Sequence variants of a minibinder against a BrnT family toxin

The target, a bacterial BrnT family toxin: MNGSRQLHFEWDAGKALSNVHKHGVAFTLAASVFRDPRIQTMFDEDHSNGEERWIASGLAANGMLLVVVYTWTEVDPINVNVRIISARKATAAEEDAYEDSL

The starting binder, 75 residues long: SAEGRLRVFGEIVDDPQGEPAFYVTRVIIDENISPEVVRFLRAFYDEFEATAEPDQAPLLDRVRATLERLEARFQ

Predicted structure:
């Protein structure tokens, strides 16, 4: 049984740099959220105009809870392209919601 | 705006200690650029050089060569 997918990340380097200036979060760190087995994802219906936009909440490699905005494109049954658009630290309310879903 | 001019691609892998790390697999550079894009490329290169694995030396070299060529245009 093949239960795993391979995620291929991409981003615009200018957006990555501006995200560090604005939110203090590197996109390399944000990508690690997808290794959180308790990641929570939701479809961003308000911003999905012509593209499939999602929001993830998950623990990054450094233990920080992040909120990551991304697109999700399934290339084939195993391979997925993930384009990171923005990332920020979770708010206190978002941390509570994540912990309550345990 | 420099958006869309420097795109980074990669995967999350485990480092030797078993921690998640980002492994750069491809870089696309639109050389129709401004000095702002060159500054972004320099910042990216410095970070990539600091974290690259030995087998990424050819990609790192290609990014450096492009960066140096572009910096020479705006010196």
């Amino acid at each position: 049984m093949n239960g795993s997918r391979q995620l291929h990340f991409e981003w615009d380097a200018g957006k990555a740099l501006s995200n560090v200036h604005k939110h203090g979060v590197a996109f390399t760190l944000a990508a690690s959220v997808f290794r959180d087995p308790r990641i929570q994802t939701m479809f961003d219906e308000d911003h999905s105009n012509g593209e499939e936009r999602w929001i993830a909440s998950g623990l990054a490699a450094n233990g920080m809870l992040l909120v990551v905005v991304y697109t999700w494109t399934e290339v084939d049954p195993i391979n997925v392209n993930v384009r990171i658009i923005s990332a920020r630290k979770a708010t206190a309310a978002e941390e509570d919601a994540y912990e309550d879903s345990l | 705006s420099a958006e869309g001019r420097l795109r980074v691609f990669g995967e999350i892998v485990d480092d030797p200690q078993g921690e998640p790390a980002f492994y750069v697999t491809r870089v696309i550079i639109d050389e129709n650029i401004s000095p702002e894009v060159v500054r972004f490329l320099r910042a990216f290169y410095d970070e990539f050089e600091a974290t690259a694995e030995p087998d990424q030396a050819p990609l790192l070299d290609r990014v450096r060569a492009t960066l140096e060529r572009l910096e020479a245009r705006f010196q």

The site combines a target strand, Gln6 to Asp12, with helical residues from Ala13 to Leu17 and from Thr28 to Arg35, plus Ala61 in a loop. The binder's first strand pairs with the target strand through backbone hydrogen bonds. Its second strand lies near target Thr28, Ala31 and Ala61, and its first helix rests against target Gly14 and Leu17. All structures and outcomes here are computational predictions, untested by experiment.

Each candidate mutates the binder and is compared with the current lead, the best design up to that point.

1. Valine 8 to phenylalanine, together with glutamate 11 to leucine, is predicted to destabilize the complex severely, so the starting design remains the lead. Binder Val8 pairs with the backbone of target Trp11 and packs against that residue, while Glu11 hydrogen bonds to target His8. The candidate cannot be placed reliably on the target. A bulky ring may crowd the paired strands, and leucine cannot make glutamate's hydrogen bond, but the two effects cannot be separated.

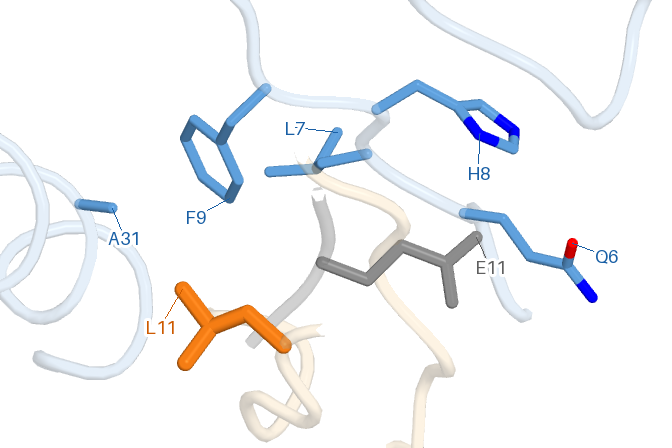
Glutamate 11 to leucine, with the old side chain in gray, the new one in orange and target residues, including His8 and Phe9, in blue. Only one of the repeated predictions is pictured each time, with dashes for its possible hydrogen bonds; a bond that most other predictions lack is treated as absent in the text.

2. With leucine 6 to valine and arginine 62 to glutamate, the modelled interface improves, and both mutations are carried forward. Binder Val6 keeps leucine's backbone pairing and packing with target Ala13, and position 62, in the second helix, has no lasting target contact in either form. Elsewhere, binder Glu47 gains a hydrogen bond to target Thr28. Valine's preference for strands may contribute, though neither mutation is tested alone.

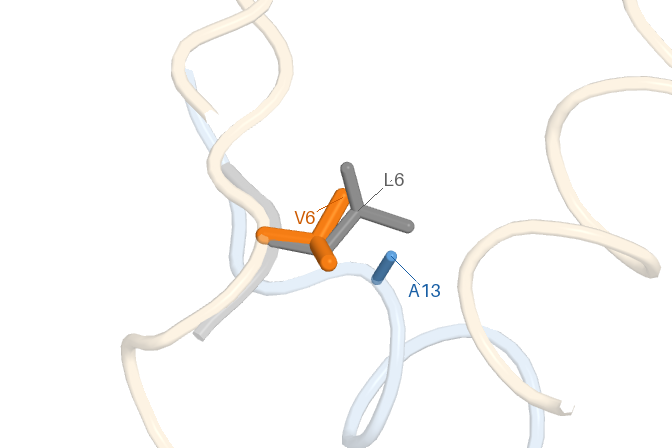
Leucine 6 to valine, beside target Ala13.

3. Valine 8 to isoleucine leaves predicted affinity about the same, and the lead keeps valine. Isoleucine preserves the backbone pairing and packing with target Trp11 and also reaches target Ala13. Both side chains are beta-branched and suit a strand, and the extra contact brings no evident benefit.

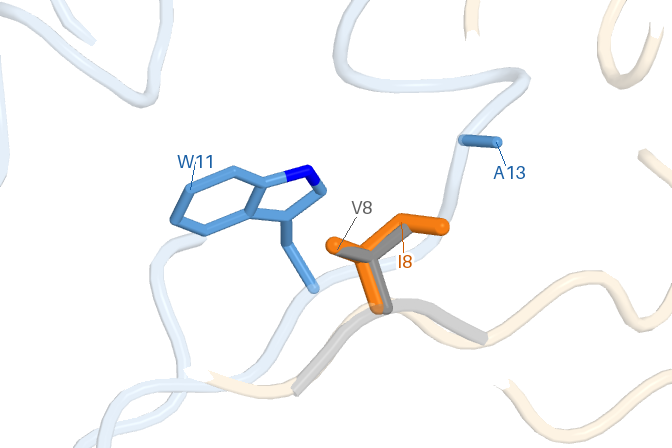
Valine 8 to isoleucine, with target Trp11 and Ala13.

4. Arginine 5 to alanine is expected to help, and this candidate becomes the current lead. The loop residue only grazes target Asp12, before and after, so the contacts do not explain the gain. Note that an arginine near an aspartate does not necessarily form a useful salt bridge.

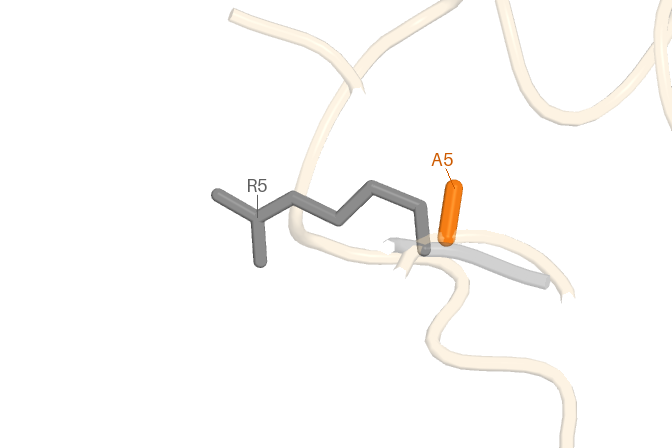
Arginine 5 to alanine, with no target residue near enough to draw.

5. Phenylalanine 40 to valine makes little difference to predicted affinity and is not kept. From the binder's first helix, Phe40 covers target Ala13, Gly14 and Leu17, whereas valine reaches only Ala13 and Gly14. A smaller hydrophobic side chain appears sufficient for this patch.

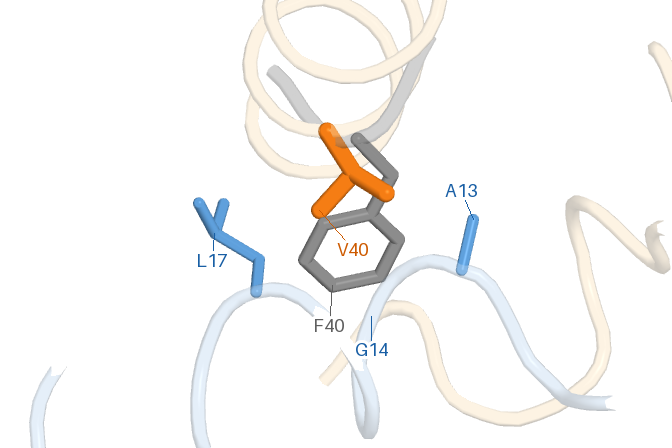
Phenylalanine 40 to valine, facing target Ala13, Gly14 and Leu17.

6. On changing arginine 39 to alanine, predicted affinity falls sharply, and the lead stands. Binder Arg39 lies against target Leu17, and alanine loses that contact. Binder Ala43 also leaves Leu17, and binder Glu47 loses its hydrogen bond to target Thr28. Arginine has a long aliphatic stem as well as a charge, and that stem may help seat this helix on the target.

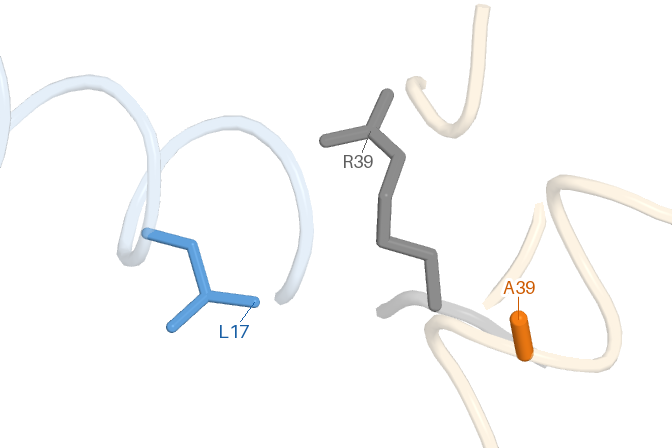
Arginine 39 to alanine, next to target Leu17.

7. Phenylalanine 40 to serine is expected to hurt and is set aside. Serine retains the contact with target Ala13 but gives up Gly14 and Leu17. Since valine also loses Leu17 at no apparent cost, the likelier problem is that serine is too small and polar to cover the surface around target Gly14.

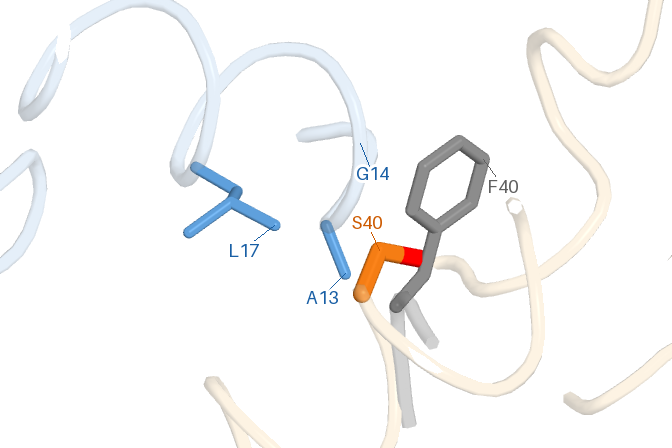
Phenylalanine 40 to serine, with target Ala13, Gly14 and Leu17.

8. When glycine 10 to leucine is combined with isoleucine 12 to glutamate, the modelled interface deteriorates greatly, and neither is kept. Binder Leu10 still pairs with target Phe9 and adds packing against Phe9 and Trp11, but binder Val8 and Phe22 lose their packing with that tryptophan. Binder Ile12 sits among target Phe9, Ala31, Ser32 and Arg35, whereas glutamate holds only Arg35, now with a salt bridge. Leucine may displace its neighbors, and the charge pair may be a poor trade for hydrophobic packing; either could be responsible.

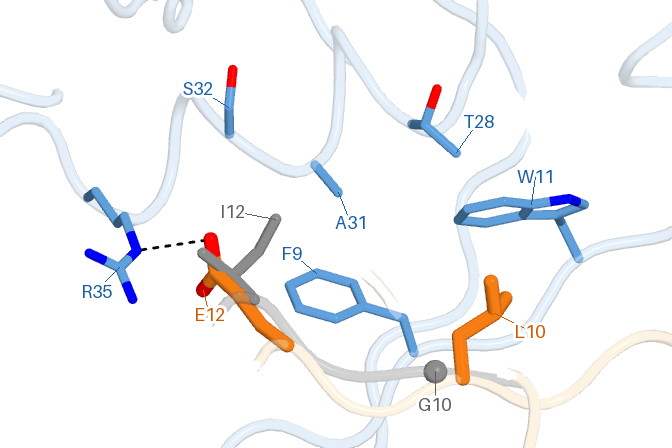
Glycine 10 to leucine and isoleucine 12 to glutamate, among target residues including Phe9, Trp11 and Arg35.

9. Glutamate 3 to aspartate is predicted to destabilize the complex, so glutamate stays. In the current lead, this loop residue makes only glancing contact with target Asp12 and Lys15. The shorter aspartate puts its negative charge close to that of Asp12, which suggests repulsion even though the mutation looks conservative.

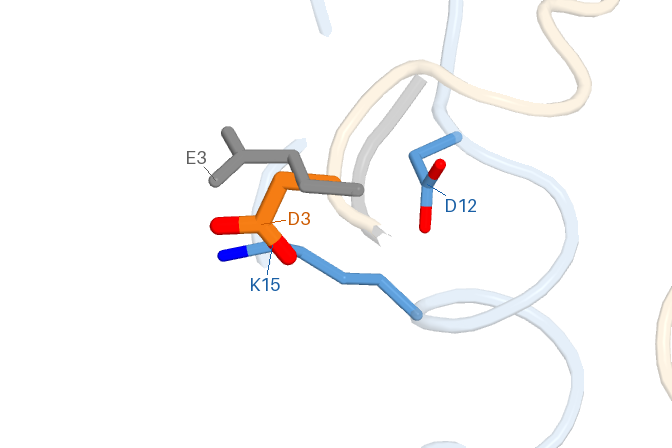
Glutamate 3 to aspartate, near target Asp12 and Lys15.

10. With valine 37 to glycine, predicted affinity rises, and the mutation joins the lead. Neither residue at this position in the first helix makes a persistent target contact, and the hydrogen bond from binder Glu47 to target Thr28 disappears. The contacts offer no reason for the gain, although they suggest that this bond is dispensable.

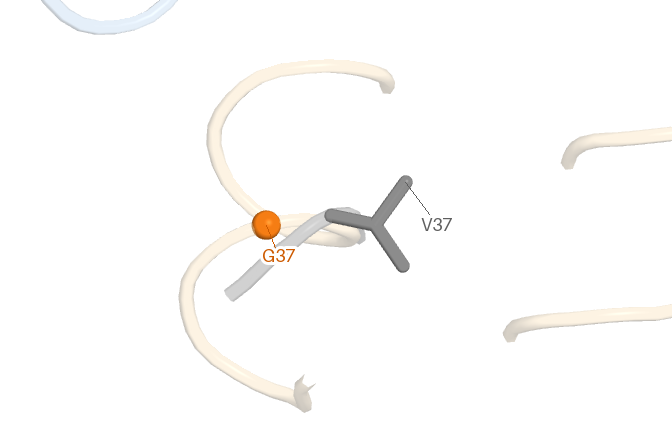
Valine 37 to glycine, with no target residue close enough to show.

11. Proline 20 to alanine is predicted to be roughly neutral, and the lead retains proline. Pro20, in the binder's second strand, rests against target Arg35 and Ala61, while alanine only brushes these residues and Ser32. Close packing at this position seems to contribute little.

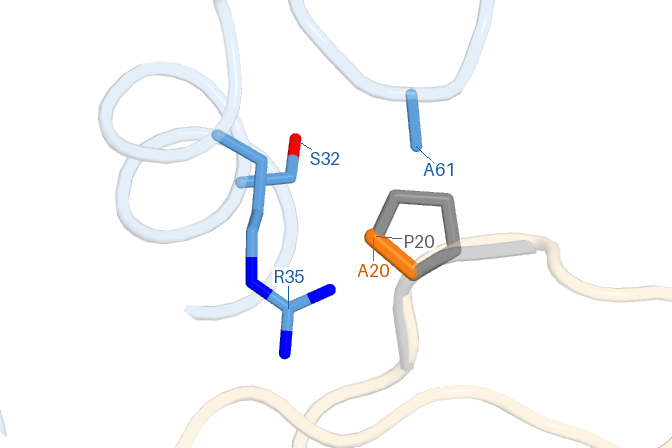
Proline 20 to alanine, with target Ser32, Arg35 and Ala61.

12. Valine 6 to tryptophan plus phenylalanine 22 to aspartate is expected to hurt badly, and both are dropped. In the lead, binder Val6 pairs with target Ala13, and binder Phe22 nestles among target Phe9, Trp11, Thr28 and Ala31. No dependable bound arrangement emerges for the candidate. Placing a charge on that largely nonpolar patch is probably costly, but the large tryptophan could also disturb the strand pairing.

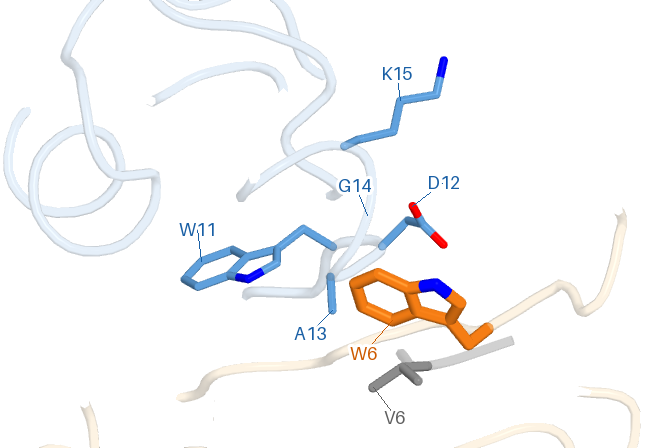
Valine 6 to tryptophan, overlaid on the earlier design's pose, with target Trp11 through Lys15.

13. After phenylalanine 22 to tyrosine, the modelled interface deteriorates, leaving the lead unchanged. Tyrosine hydrogen bonds to the backbone of target Phe9 and still contacts Trp11 and Thr28, but it no longer packs against Phe9 or Ala31. Binder Ile12 also loses target Ser32. Accommodating the hydroxyl seems to shift the ring, costing more than the new bond returns.

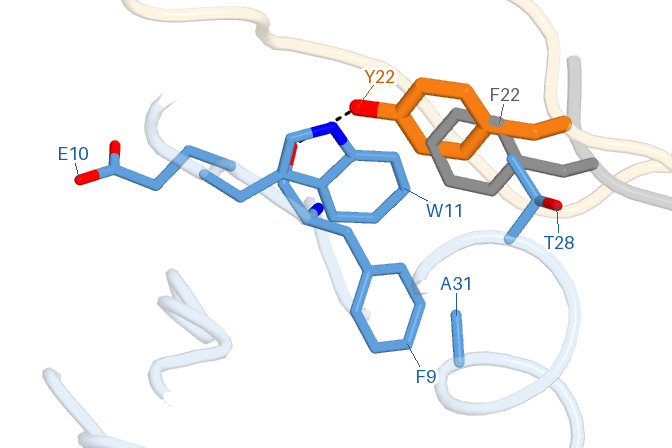
Phenylalanine 22 to tyrosine, among target Phe9, Glu10, Trp11, Thr28 and Ala31.

14. Glycine 4 to asparagine leaves the modelled interface about as good as before and is not adopted. Both residues hydrogen bond to target Asp12 through the binder's backbone. That interaction needs no particular side chain, which may explain the tolerance.

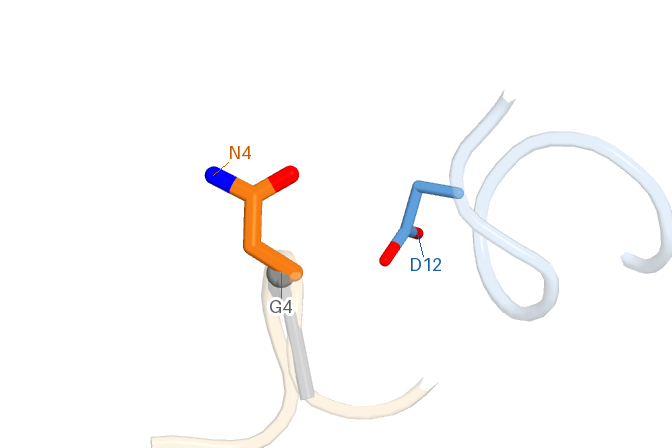
Glycine 4 to asparagine, beside target Asp12.

15. For aspartate 14 to glutamine, predicted affinity falls, and aspartate stays. Binder Asp14 forms a salt bridge with target Arg35, which the neutral glutamine scarcely reaches. Binder Ile12, Phe22 and Phe40 also lose target Ser32, Ala31 and Ala13, respectively. The charge pair plausibly anchors this end of the strand and steadies the packing beyond it.

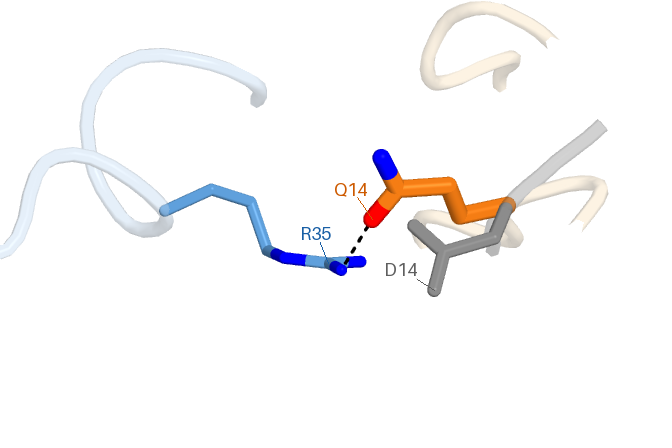
Aspartate 14 to glutamine, opposite target Arg35.

16. Phenylalanine 9 to isoleucine is predicted to destabilize the complex and is not carried forward. The binder's Phe9 lies against target Glu10, whereas isoleucine merely skims Glu10 and the target's own Phe9. Binder Phe40 again loses target Ala13. Isoleucine suits a strand, but a broad ring probably covers the aliphatic part of the glutamate better.

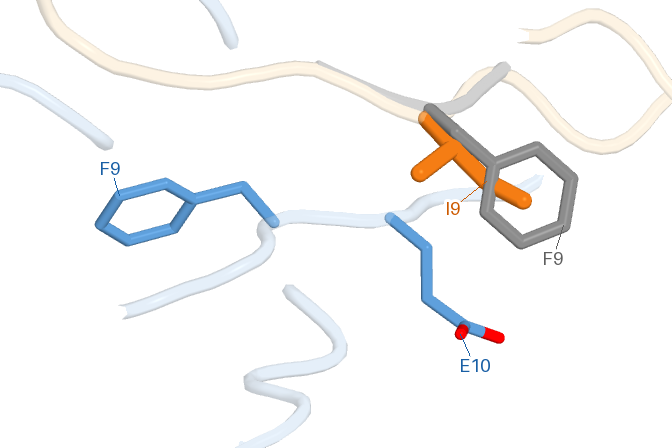
Binder phenylalanine 9 to isoleucine, with target Phe9 and Glu10.

17. With glycine 4 to lysine and glycine 10 to glutamine, predicted affinity falls steeply, and the lead keeps both glycines. Their backbones hydrogen bond to target Asp12 and Phe9, respectively, but the candidate's placement is too uncertain to assign new contacts. Position 4 tolerates asparagine, and both candidates that replace Gly10 fare very poorly, so crowding at position 10 is a reasonable suspicion. Neither candidate isolates that effect.

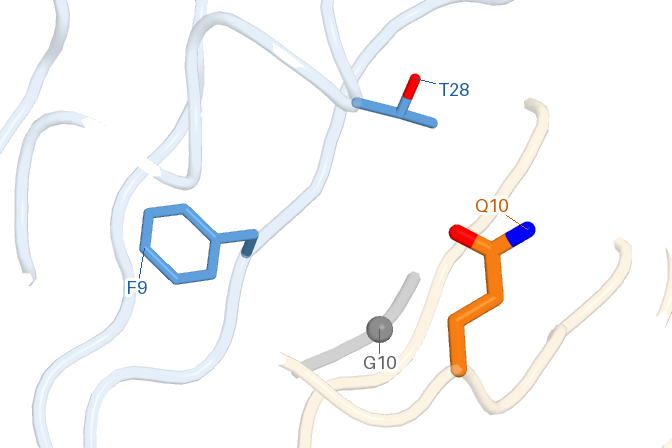
Glycine 10 to glutamine, superimposed on the earlier design's pose, with target Phe9 and Thr28.

18. Isoleucine 12 to arginine is expected to hurt greatly and is discarded. Arginine loses isoleucine's packing with target Phe9, Ala31 and Ser32, and touches only Arg35, bringing positive charges together. Repulsion probably adds to the cost. Glutamate at this position loses the same packing in candidate 8, which suggests that neither charge substitutes for a hydrophobic side chain.

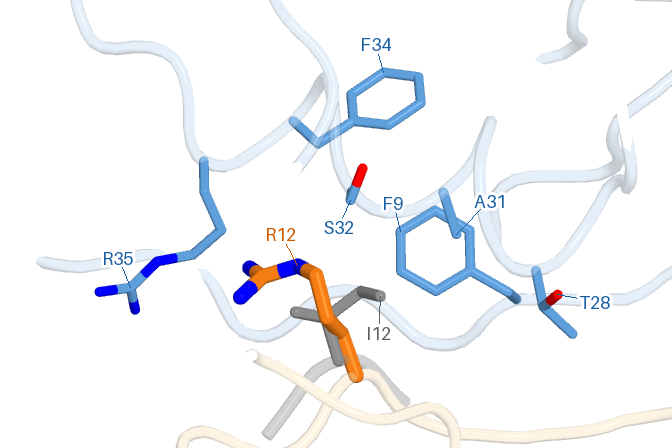
Isoleucine 12 to arginine, among target residues including Phe9, Ala31, Ser32 and Arg35.

19. When arginine 7 to tryptophan accompanies phenylalanine 22 to tyrosine, the modelled interface deteriorates, and the lead holds. Binder Arg7 only lightly contacts target Glu10 and Trp11, while tryptophan packs against target Trp11, Asp12 and Arg83. Binder Glu3 also gains packing with target Lys15. However, Tyr22 again loses target Phe9 and Ala31. Tyrosine alone is unfavorable in candidate 13, so it may account for this result, with the added contacts failing to compensate.

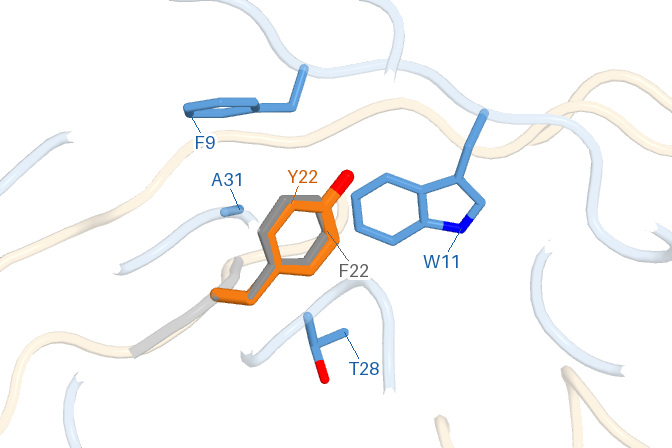
Phenylalanine 22 to tyrosine, with target Phe9, Trp11, Thr28 and Ala31.

The best design overall is candidate 10, which carries arginine 5 to alanine, leucine 6 to valine, valine 37 to glycine and arginine 62 to glutamate. Its interface is modelled with confidence and is predicted to be far better than that of the starting design.

Its sequence: SAEGAVRVFGEIVDDPQGEPAFYVTRVIIDENISPEGVRFLRAFYDEFEATAEPDQAPLLDEVRATLERLEARFQ

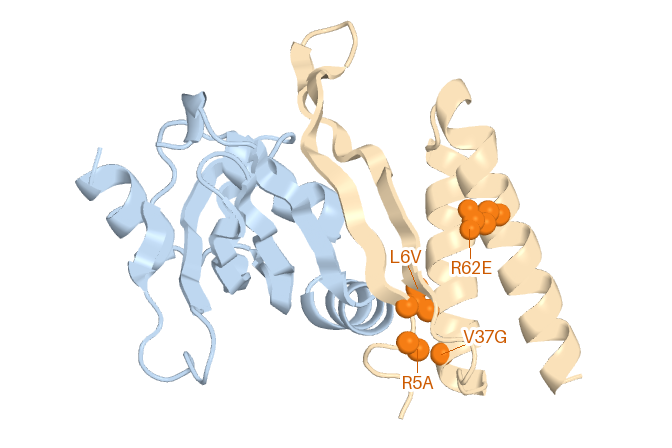
The whole final complex, with the target in pale blue, the binder in pale orange and side chains that differ from the start as orange spheres.

For this target, the predictions favor a binder strand whose positions 6, 8 and 10 pair with the backbone of target Ala13, Trp11 and Phe9. Valine suits position 6, valine or isoleucine suits position 8, and glycine is the safest choice at 10. Candidates with aromatic residues at 6 or 8, or a longer side chain at 10, fare very poorly, though each carries a second mutation.

Around that strand, the predictions favor hydrophobic Ile12 and Phe22 over target Phe9 and Ala31, an aromatic residue at binder position 9 against target Glu10, and acidic Asp14 opposite target Arg35. On the binder's helix, they prefer a hydrophobic residue at 40 and arginine over alanine at 39, although Arg39 is not a steady contact in the final model. Binder positions 4 and 20 tolerate asparagine and alanine, respectively, while the gains at 5 and 37 have no clear explanation in contacts. The predictions argue against a charge at 12, a charge or hydroxyl at 22, a small polar residue at 40, and like charges close to target Asp12 or Arg35.